# Tuning an antibody against a Tenacibaculum HTH crp-type protein

The target is an HTH crp-type domain-containing protein from an unclassified Tenacibaculum.

Target sequence: MDKRLFEYLKLYTQKKNTNVIKLSHNELSKEIGTTREVISKILKQFELSGIVKLQFKQIELCKTDAYLE

Starting antibody Fv, numbered sequentially along each chain: VH: EVQLLESGGGVVQPGGSLRLSCAASGFTVSYSIMNWVRQAPGRGLEWVSAIMMHSDQAYYADSVKGRFTISRDNSKNTLYLQMNSLRAEDTAVYYCAKDVELGVGGELYAFMEYWGQGTLVTVSS VL: DIVMTQSPLSLPVTPGEPASISCRSSQSLLISPGINSLDWYLQKPGQSPQLLIYLASNRVSGVPDRFSGSGSGTDFTLKISRVEAEDVGVYYCMQDLRAPVTFGQGTRLEIK

Predicted structure:
């Protein structure tokens, strides 16, 4: 789940040419195929790791290389 | 349907404390951005605070920062506003408001569409 | 803070005539091309605010088509093509691009 969400956020920022994601946790859960609660837990983990910043009505992707081999 | 009912307003002296409640039904409060907005008698709307979905991440107007705390209790499906160090200028009707996601250009954006009826707070010596 | 300035603050209108309300922001509200973080609310006498227009120009379901919003960047307008008695109240523009969320001062629309 973590890696799937990260890759989705990365593709979103590339497609929109921005590091800002204006999708709700509900919309992300539908895109990833999981629950809102799981998305919220993973996003908190990403925030603690510095991968994202959780901001007013948006998510900022800060690291694009978090799941390198 | 979505319903919001504020309570906990009343008369309090300057420097006092009060906790407002917003009982929610028809949706899960933690899955929405929730807001407090106030309106002093005869005056315009002033946004007070918001709490983000699925987190304790909260934002405040400068006029209330450090004195007010927004929170929610998911087991009671209820939003709160703890107001400390109250001042005369905090006298207002306090509304809670729920954001709704509306689509534009294939993306969803959040807007305060559902509002409660408000609860009156009077800070008077 | 983004300051929102409305004009006029008082708007007496004859029923059936058009009305126009201006809102100016101290910073651009543009999120992306064609998308501005500017909303319009109506507060009818004795009622809670209700959302009319979101993202500058999109009517909420159930809002009559005589209401229209336009503008981009820092200058926005709400128009009512033919004012009716039920349109009486205070109109607010609002931005939520950045916290703190801010409203305009309000425009009181009255029937004269």
């Amino acid at each position: 789940m973590d890696k799937r969400l990260f890759e989705y956020l990365k593709l979103y920022t590339q497609k929109k040419n921005t590091n800002v994601i204006k999708l709700s946790h509900n919309e992300l859960s539908k895109e990833i195929g999981t629950t809102r609660e799981v998305i919220s837990k993973i996003l908190k983990q990403f925030e603690l790791s510095g991968i994202v910043k959780l901001q007013f009505k948006q998510i900022e992707l800060c690291k694009t290389d978090a799941y390198l081999e | 349907e979505v319903q919001l009912l504020e309570s906990g307003g009343g008369v309090v002296q300057p420097g006092g404390s009060l906790r407002l409640s917003c009982a929610a039904s028809g949706f899960t409060v933690s899955y929405s951005i929730m807001n407090w907005v106030r309106q002093a008698p005869g005056r315009g709307l002033e946004w007070v605070s918001a709490i983000m979905m699925h987190s304790d991440q909260a934002y405040y107007a400068d006029s209330v920062k450090g004195r007010f705390t927004i929170s929610r209790d998911n087991s009671k499906n209820t939003l709160y506003l703890q107001m400390n160090s109250l001042r005369a200028e905090d006298t207002a009707v306090y509304y809670c408001a729920k954001d709704v996601e509306l689509g534009v250009g294939g993306e969803l954006y959040a807007f305060m569409e559902y509002w409660g009826q408000g609860t009156l707070v009077t800070v008077s010596s | 803070d983004i300051v929102m300035t409305q004009s006029p603050l008082s708007l007496p209108v004859t029923p059936g005539e058009p009305a126009s309300i201006s809102c100016r922001s101290s910073q651009s509200l543009l999120i992306s091309p064609g998308i501005n973080s500017l909303d319009w609310y109506l507060q009818k006498p004795g009622q809670s605010p209700q959302l009319l227009i979101y993202l500058a120009s999109n009517r909420v379901s159930g809002v009559p088509d005589r209401f229209s919003g336009s503008g981009s960047g820092t200058d926005f307008t709400l128009k009512i093509s033919r004012v009716e008695a039920e349109d009486v109240g205070v109109y607010y523009c609002m931005q939520d691009l950045r916290a703190p969320v801010t409203f305009g001062q309000g425009t009181r629309l009255e029937i004269k």

All structures and outcomes here are computed predictions, not lab measurements.

## 1. Light L97I/V101L

Light V101 rests against target F56, while light L97 has no consistent target contact. What would you expect L97I/V101L to do to binding?

Probably weaken it greatly. No reliable complex is predicted, so the starting design remains the baseline. Leucine may crowd target F56, though either change could be responsible.

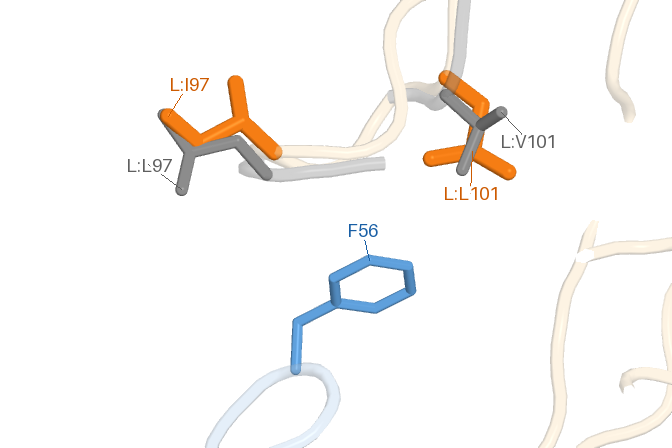
Light L97I/V101L near target F56, with old side chains gray, new ones orange and target residues blue. Throughout, dashed lines are the polar contacts of just the one model drawn; the text goes by what most predictions agree on, which may be fewer bonds.

## 2. Heavy E107S

Heavy E107 hydrogen-bonds to target Y12 and forms a salt bridge with target K16. Should you worry that E107S might wreck binding?

No, predicted binding hardly moves, and the baseline stays. Serine keeps the Y12 bond, while the backbones of heavy G105 and L108 gain bonds to target K16 and K22, respectively, perhaps offsetting the lost salt bridge.

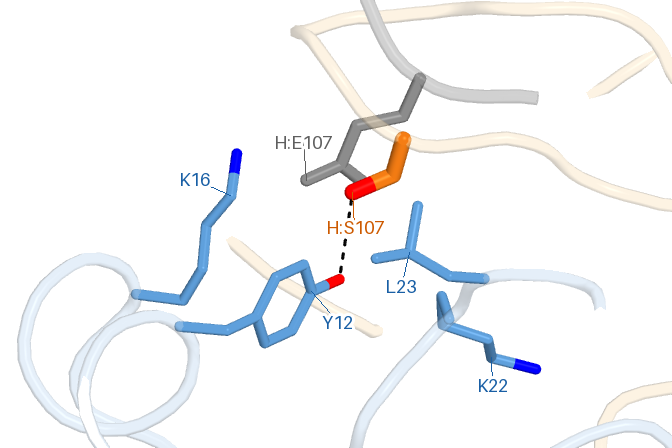
Heavy E107S beside target Y12, K16, K22 and L23.

## 3. Heavy Y59L

Heavy Y59 lies against target F56 and hydrogen-bonds to its backbone. Should you prioritize Y59L when choosing binders to make?

No, predicted binding falls sharply, with no convincing bound arrangement. Leucine is hydrophobic but lacks tyrosine's ring and hydroxyl, either of which may be needed here.

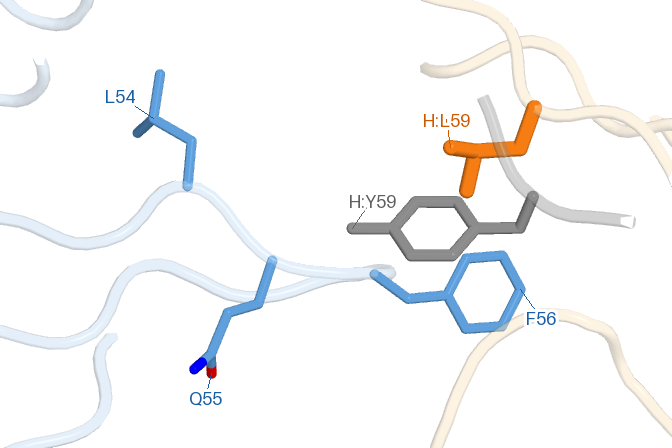
Heavy Y59L beside target L54, Q55 and F56.

## 4. Heavy E101Y

Heavy E101 hydrogen-bonds to target S24. What, if anything, will E101Y do to binding?

It is predicted to weaken it severely, leaving the antibody's placement uncertain. A bulky ring may not fit where glutamate reaches the serine.

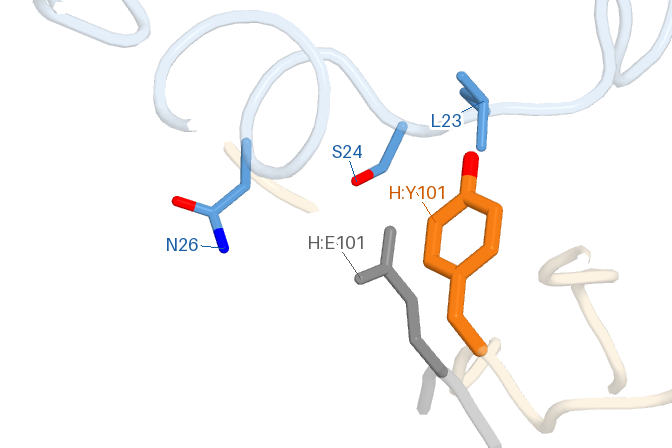
Heavy E101Y near target L23, S24 and N26.

## 5. Heavy H54R/E101K

Heavy H54 sits against target R36 and S40, and heavy E101 bonds to target S24. Is H54R/E101K cause for concern?

Yes, binding is predicted to be far worse, and no dependable pose emerges. Arginine could repel target R36, and lysine cannot accept a hydrogen bond as glutamate does. This trial cannot separate those possibilities.

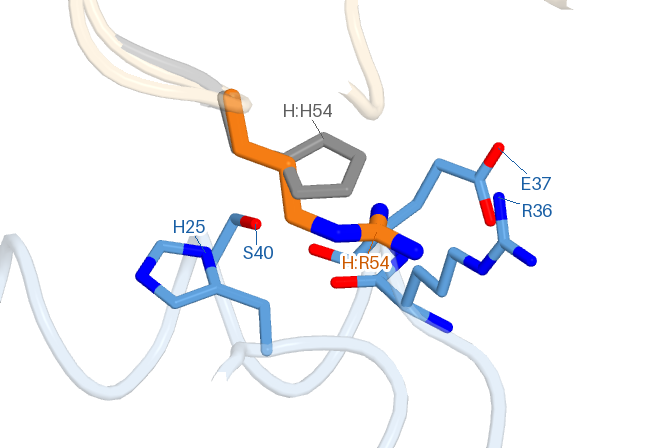
Heavy H54R laid onto the baseline pose, near target H25, R36, E37 and S40.

## 6. Light V101D

Light V101 makes a hydrophobic contact with target F56. Does V101D belong on your shortlist?

No, expected binding drops steeply, without a credible complex. Burying a charge against an aromatic ring is probably costly.

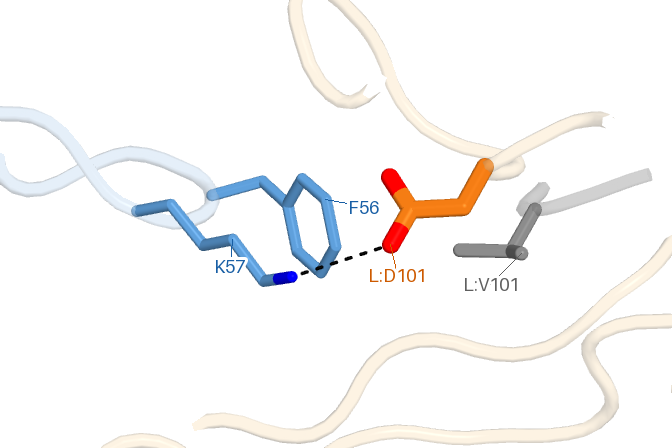
Light V101D beside target F56 and K57.

## 7. Heavy H54G

Heavy H54G removes the side chain that meets target R36 and S40. How would you expect binding to respond?

Hardly at all, by the prediction, so the baseline is unchanged. Glycine only grazes target H25, R36 and S40, suggesting that histidine's packing contributes little.

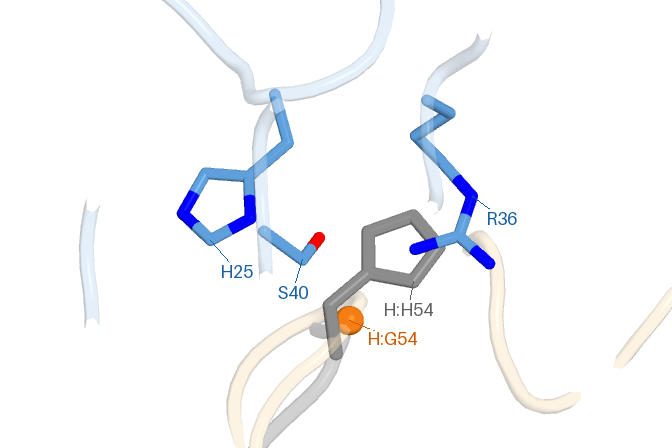
Heavy H54G near target H25, R36 and S40.

## 8. Heavy M53W

Heavy M53 nestles against target S24 and H25. Might M53W spoil binding?

No, it is predicted to enhance it, and this becomes the baseline. Tryptophan touches target S24 and K57. The backbone bonds from trial 2 reappear, and heavy E107 gains contact with target K22 but loses its salt bridge. Heavy H54 leaves target R36, and heavy E101 loses its bond to target S24. The benefit may come from this wider resettling as much as from the ring.

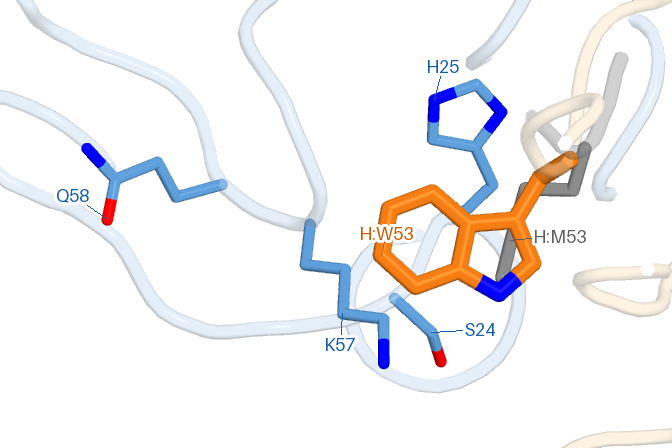
Heavy M53W among target S24, H25, K57 and Q58.

## 9. Heavy W53E and light P33D

The new heavy W53 touches target S24 and K57, while light P33 has no lasting target contact. Is heavy W53E/light P33D worth prioritizing?

Yes, predicted binding rises, and both changes enter the baseline. Heavy E53 lies against target H25 and hydrogen-bonds to its backbone, while light D33 has no steady partner. Heavy Y31 and H54 gain packing around target R36 and E37, although some contacts with target K16, K22 and H25 go. Glutamate may suit the exposed backbone near the start of a helix, but neither change can take sole credit.

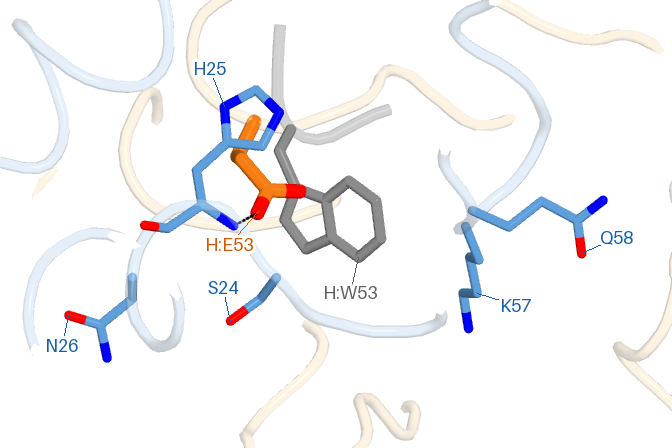
Heavy W53E near target S24, H25, N26 and K57.

## 10. Heavy L108T

Heavy L108 leans on target E27. What effect would you expect from L108T?

Binding is predicted to strengthen, giving a new baseline. Threonine sits against target L23 and S24, with a backbone-to-backbone bond to target K22. Heavy G105 and E107 regain hydrogen bonds to target K16 and Y12, respectively, while a few other contacts lapse. The smaller side chain may let the loop settle more snugly.

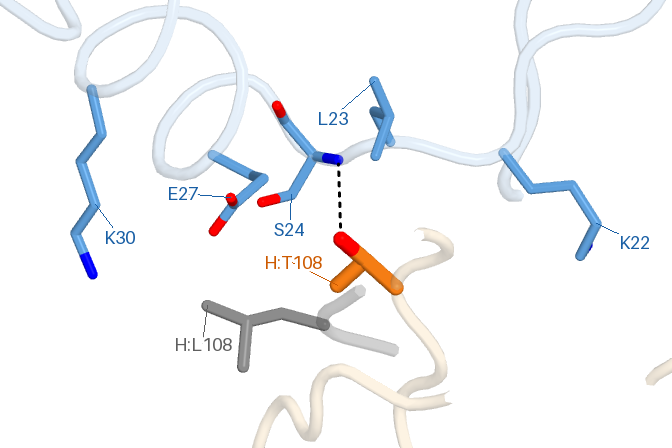
Heavy L108T beside target K22, L23, S24 and E27.

## 11. Heavy T108V and light D96Q

Heavy T108 contacts target K22, L23 and S24. Light D96 touches target F56 and forms a salt bridge with target K57. Should heavy T108V/light D96Q worry you?

Yes, binding is predicted to worsen. Valine keeps the backbone bond but shifts its packing to target E27, and glutamine replaces the salt bridge with a hydrogen bond. Losing the hydroxyl, the charge or both could explain the decline.

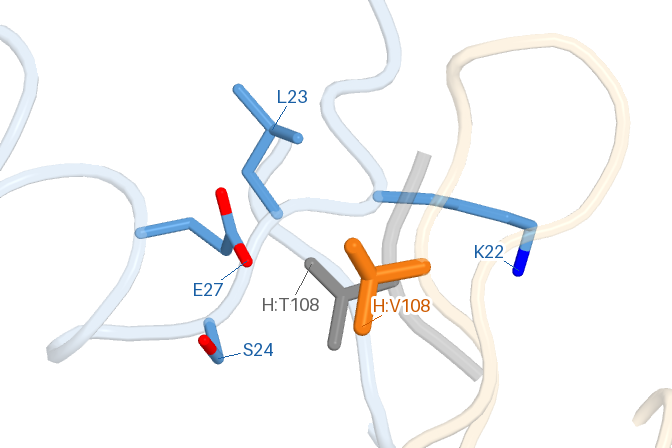
Heavy T108V beside target K22, L23, S24 and E27.

## 12. Heavy Y59E and light A99W

Heavy Y59 and light A99 both touch target F56, with the tyrosine also bonding to its backbone. Should heavy Y59E/light A99W move up the queue?

No, modelled binding is far poorer, with no trustworthy pose. Glutamate removes an aromatic partner for F56, and tryptophan may overfill alanine's space.

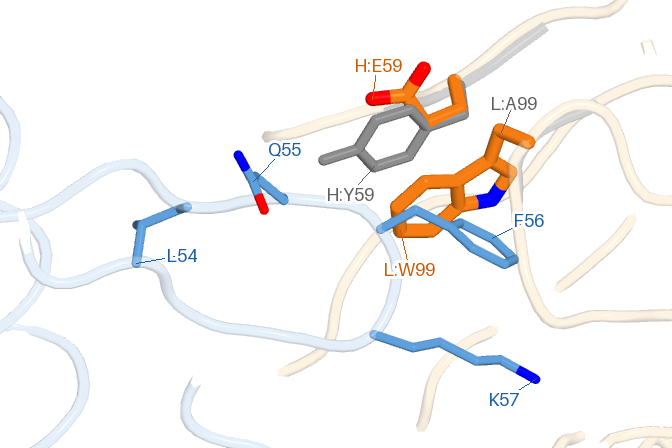
Heavy Y59E/light A99W laid onto the baseline pose, near target L54, Q55, F56 and K57.

## 13. Heavy T108Q/Y109E

Heavy T108 runs along target K22, L23 and S24, and heavy Y109 rests on that same lysine. What should T108Q/Y109E do to binding?

It is expected to weaken it. Glutamine retains the backbone bond and touches target L23 and E27, while glutamate scarcely reaches K22. An opposite charge may be a poor substitute for tyrosine's packing, though the loss of threonine could also matter.

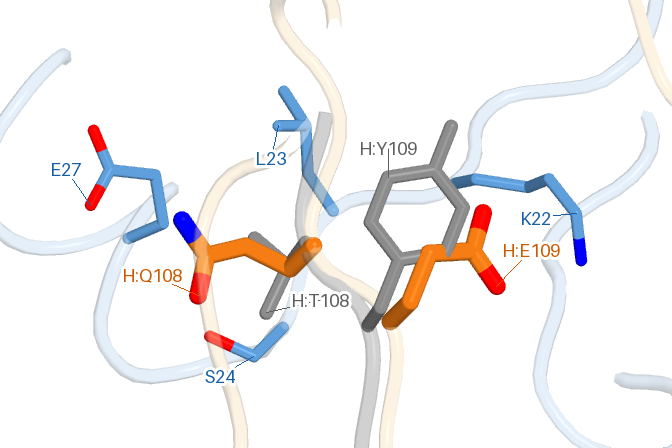
Heavy T108Q/Y109E near target K22, L23, S24 and E27.

## 14. Heavy E107Q

Heavy E107 now hydrogen-bonds to target Y12 and touches target K22. Does E107Q put binding at risk?

No, the prediction is about the same, and the baseline keeps glutamate. Glutamine preserves both contacts, suggesting, as serine does, that the charge is dispensable.

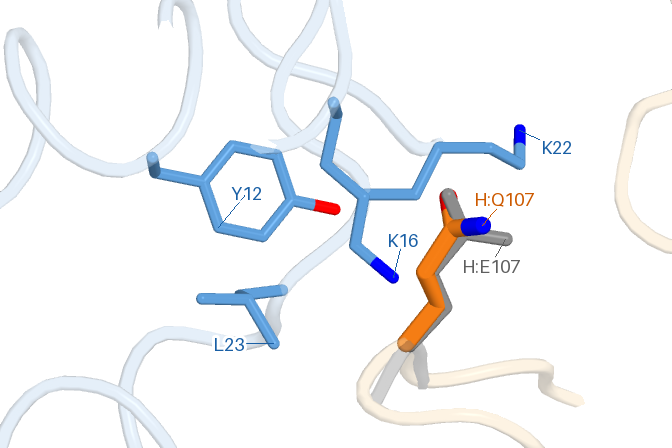
Heavy E107Q beside target Y12, K16, K22 and L23.

## 15. Light D96W/V101W

Light D96 and V101 both meet target F56, and the aspartate pairs with target K57. Would you prioritize D96W/V101W?

Better not to, since predicted binding plunges and no clear complex forms. Two large rings probably crowd this site, and the salt bridge is no longer possible.

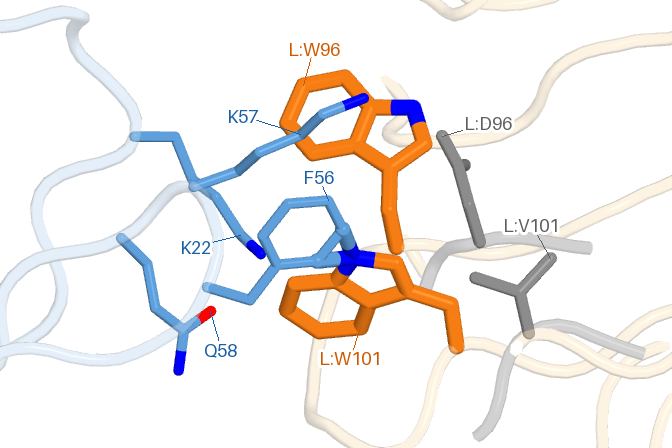
Light D96W/V101W near target K22, F56, K57 and Q58.

## 16. Heavy I33T/D99A

Heavy I33 presses against target K57, which also forms a salt bridge with heavy D99. How will binding fare with I33T/D99A?

It is predicted to be much weaker, with no settled pose. Together, the changes probably deprive the lysine of both hydrophobic cover and a countercharge.

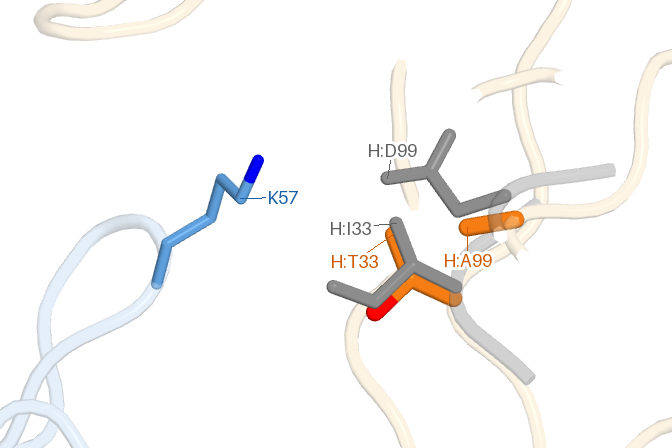
Heavy I33T/D99A around target K57.

## 17. Heavy Y59K/E101G

Heavy Y59 holds target F56 through packing and a hydrogen bond, while heavy E101 again bonds to target S24. Could Y59K/E101G damage binding?

Yes, the predicted loss is large, and the complex is too uncertain to read. Losing the ring or the carboxylate may be enough, since each position also fares badly when changed alone.

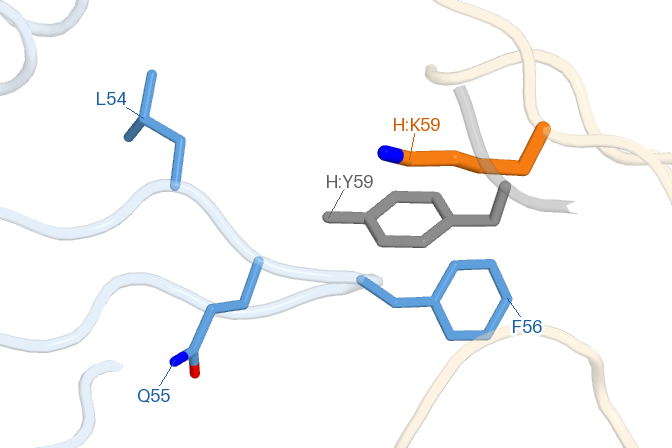
Heavy Y59K beside target L54, Q55 and F56.

## 18. Heavy H54N/E107S

Heavy H54 touches target R36, E37 and S40, while heavy E107 bonds to target Y12 and rests on target K22. Does H54N/E107S deserve priority?

Yes, predicted binding rises, and both changes are kept. Serine preserves both contacts, while asparagine only brushes target H25, R36 and S40. These contacts do not explain the gain. E107S alone is neutral in the starting design, but that different background prevents crediting H54N.

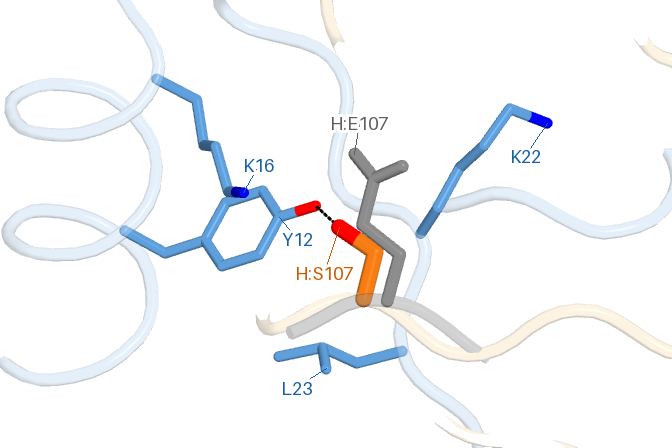
Heavy E107S near target Y12, K16, K22 and L23.

## What this target wants

The best design comes from trial 18 and is predicted to bind far better than the start. It carries heavy M53E/H54N/E107S/L108T and light P33D.

Final sequence: VH: EVQLLESGGGVVQPGGSLRLSCAASGFTVSYSIMNWVRQAPGRGLEWVSAIMENSDQAYYADSVKGRFTISRDNSKNTLYLQMNSLRAEDTAVYYCAKDVELGVGGSTYAFMEYWGQGTLVTVSS VL: DIVMTQSPLSLPVTPGEPASISCRSSQSLLISDGINSLDWYLQKPGQSPQLLIYLASNRVSGVPDRFSGSGSGTDFTLKISRVEAEDVGVYYCMQDLRAPVTFGQGTRLEIK

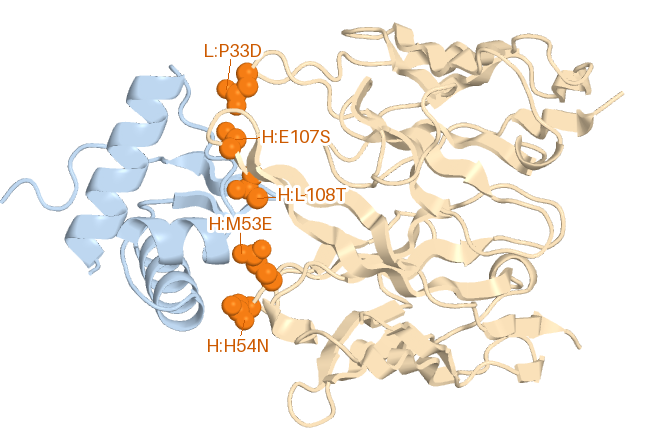
The final complex, with the target pale blue, the binder pale orange and side chains that differ from the start as orange spheres.

The predictions favor a close fit around target F56 and K57. For F56, that means tyrosine at heavy 59 and small hydrophobic residues at light 99 and 101. For K57, it means aspartates at heavy 99 and light 96, with hydrophobic support from heavy I33 and M52. Several of these preferences rest on paired changes, and heavy M52 is untested.

Along target K22 to H25, they favor glutamates at heavy 53 and 101, a compact threonine at heavy 108 and tyrosine at heavy 109. Light D33 forms a salt bridge with target K16 in the final model, so an acid may help there too. There is more freedom at heavy 107, where glutamate, glutamine and serine all bond to target Y12, and at heavy 54, which accepts glycine or asparagine.

The predictions argue against adding bulk or new charge around target F56, removing the acids beside target K57, and replacing heavy Y59 or E101.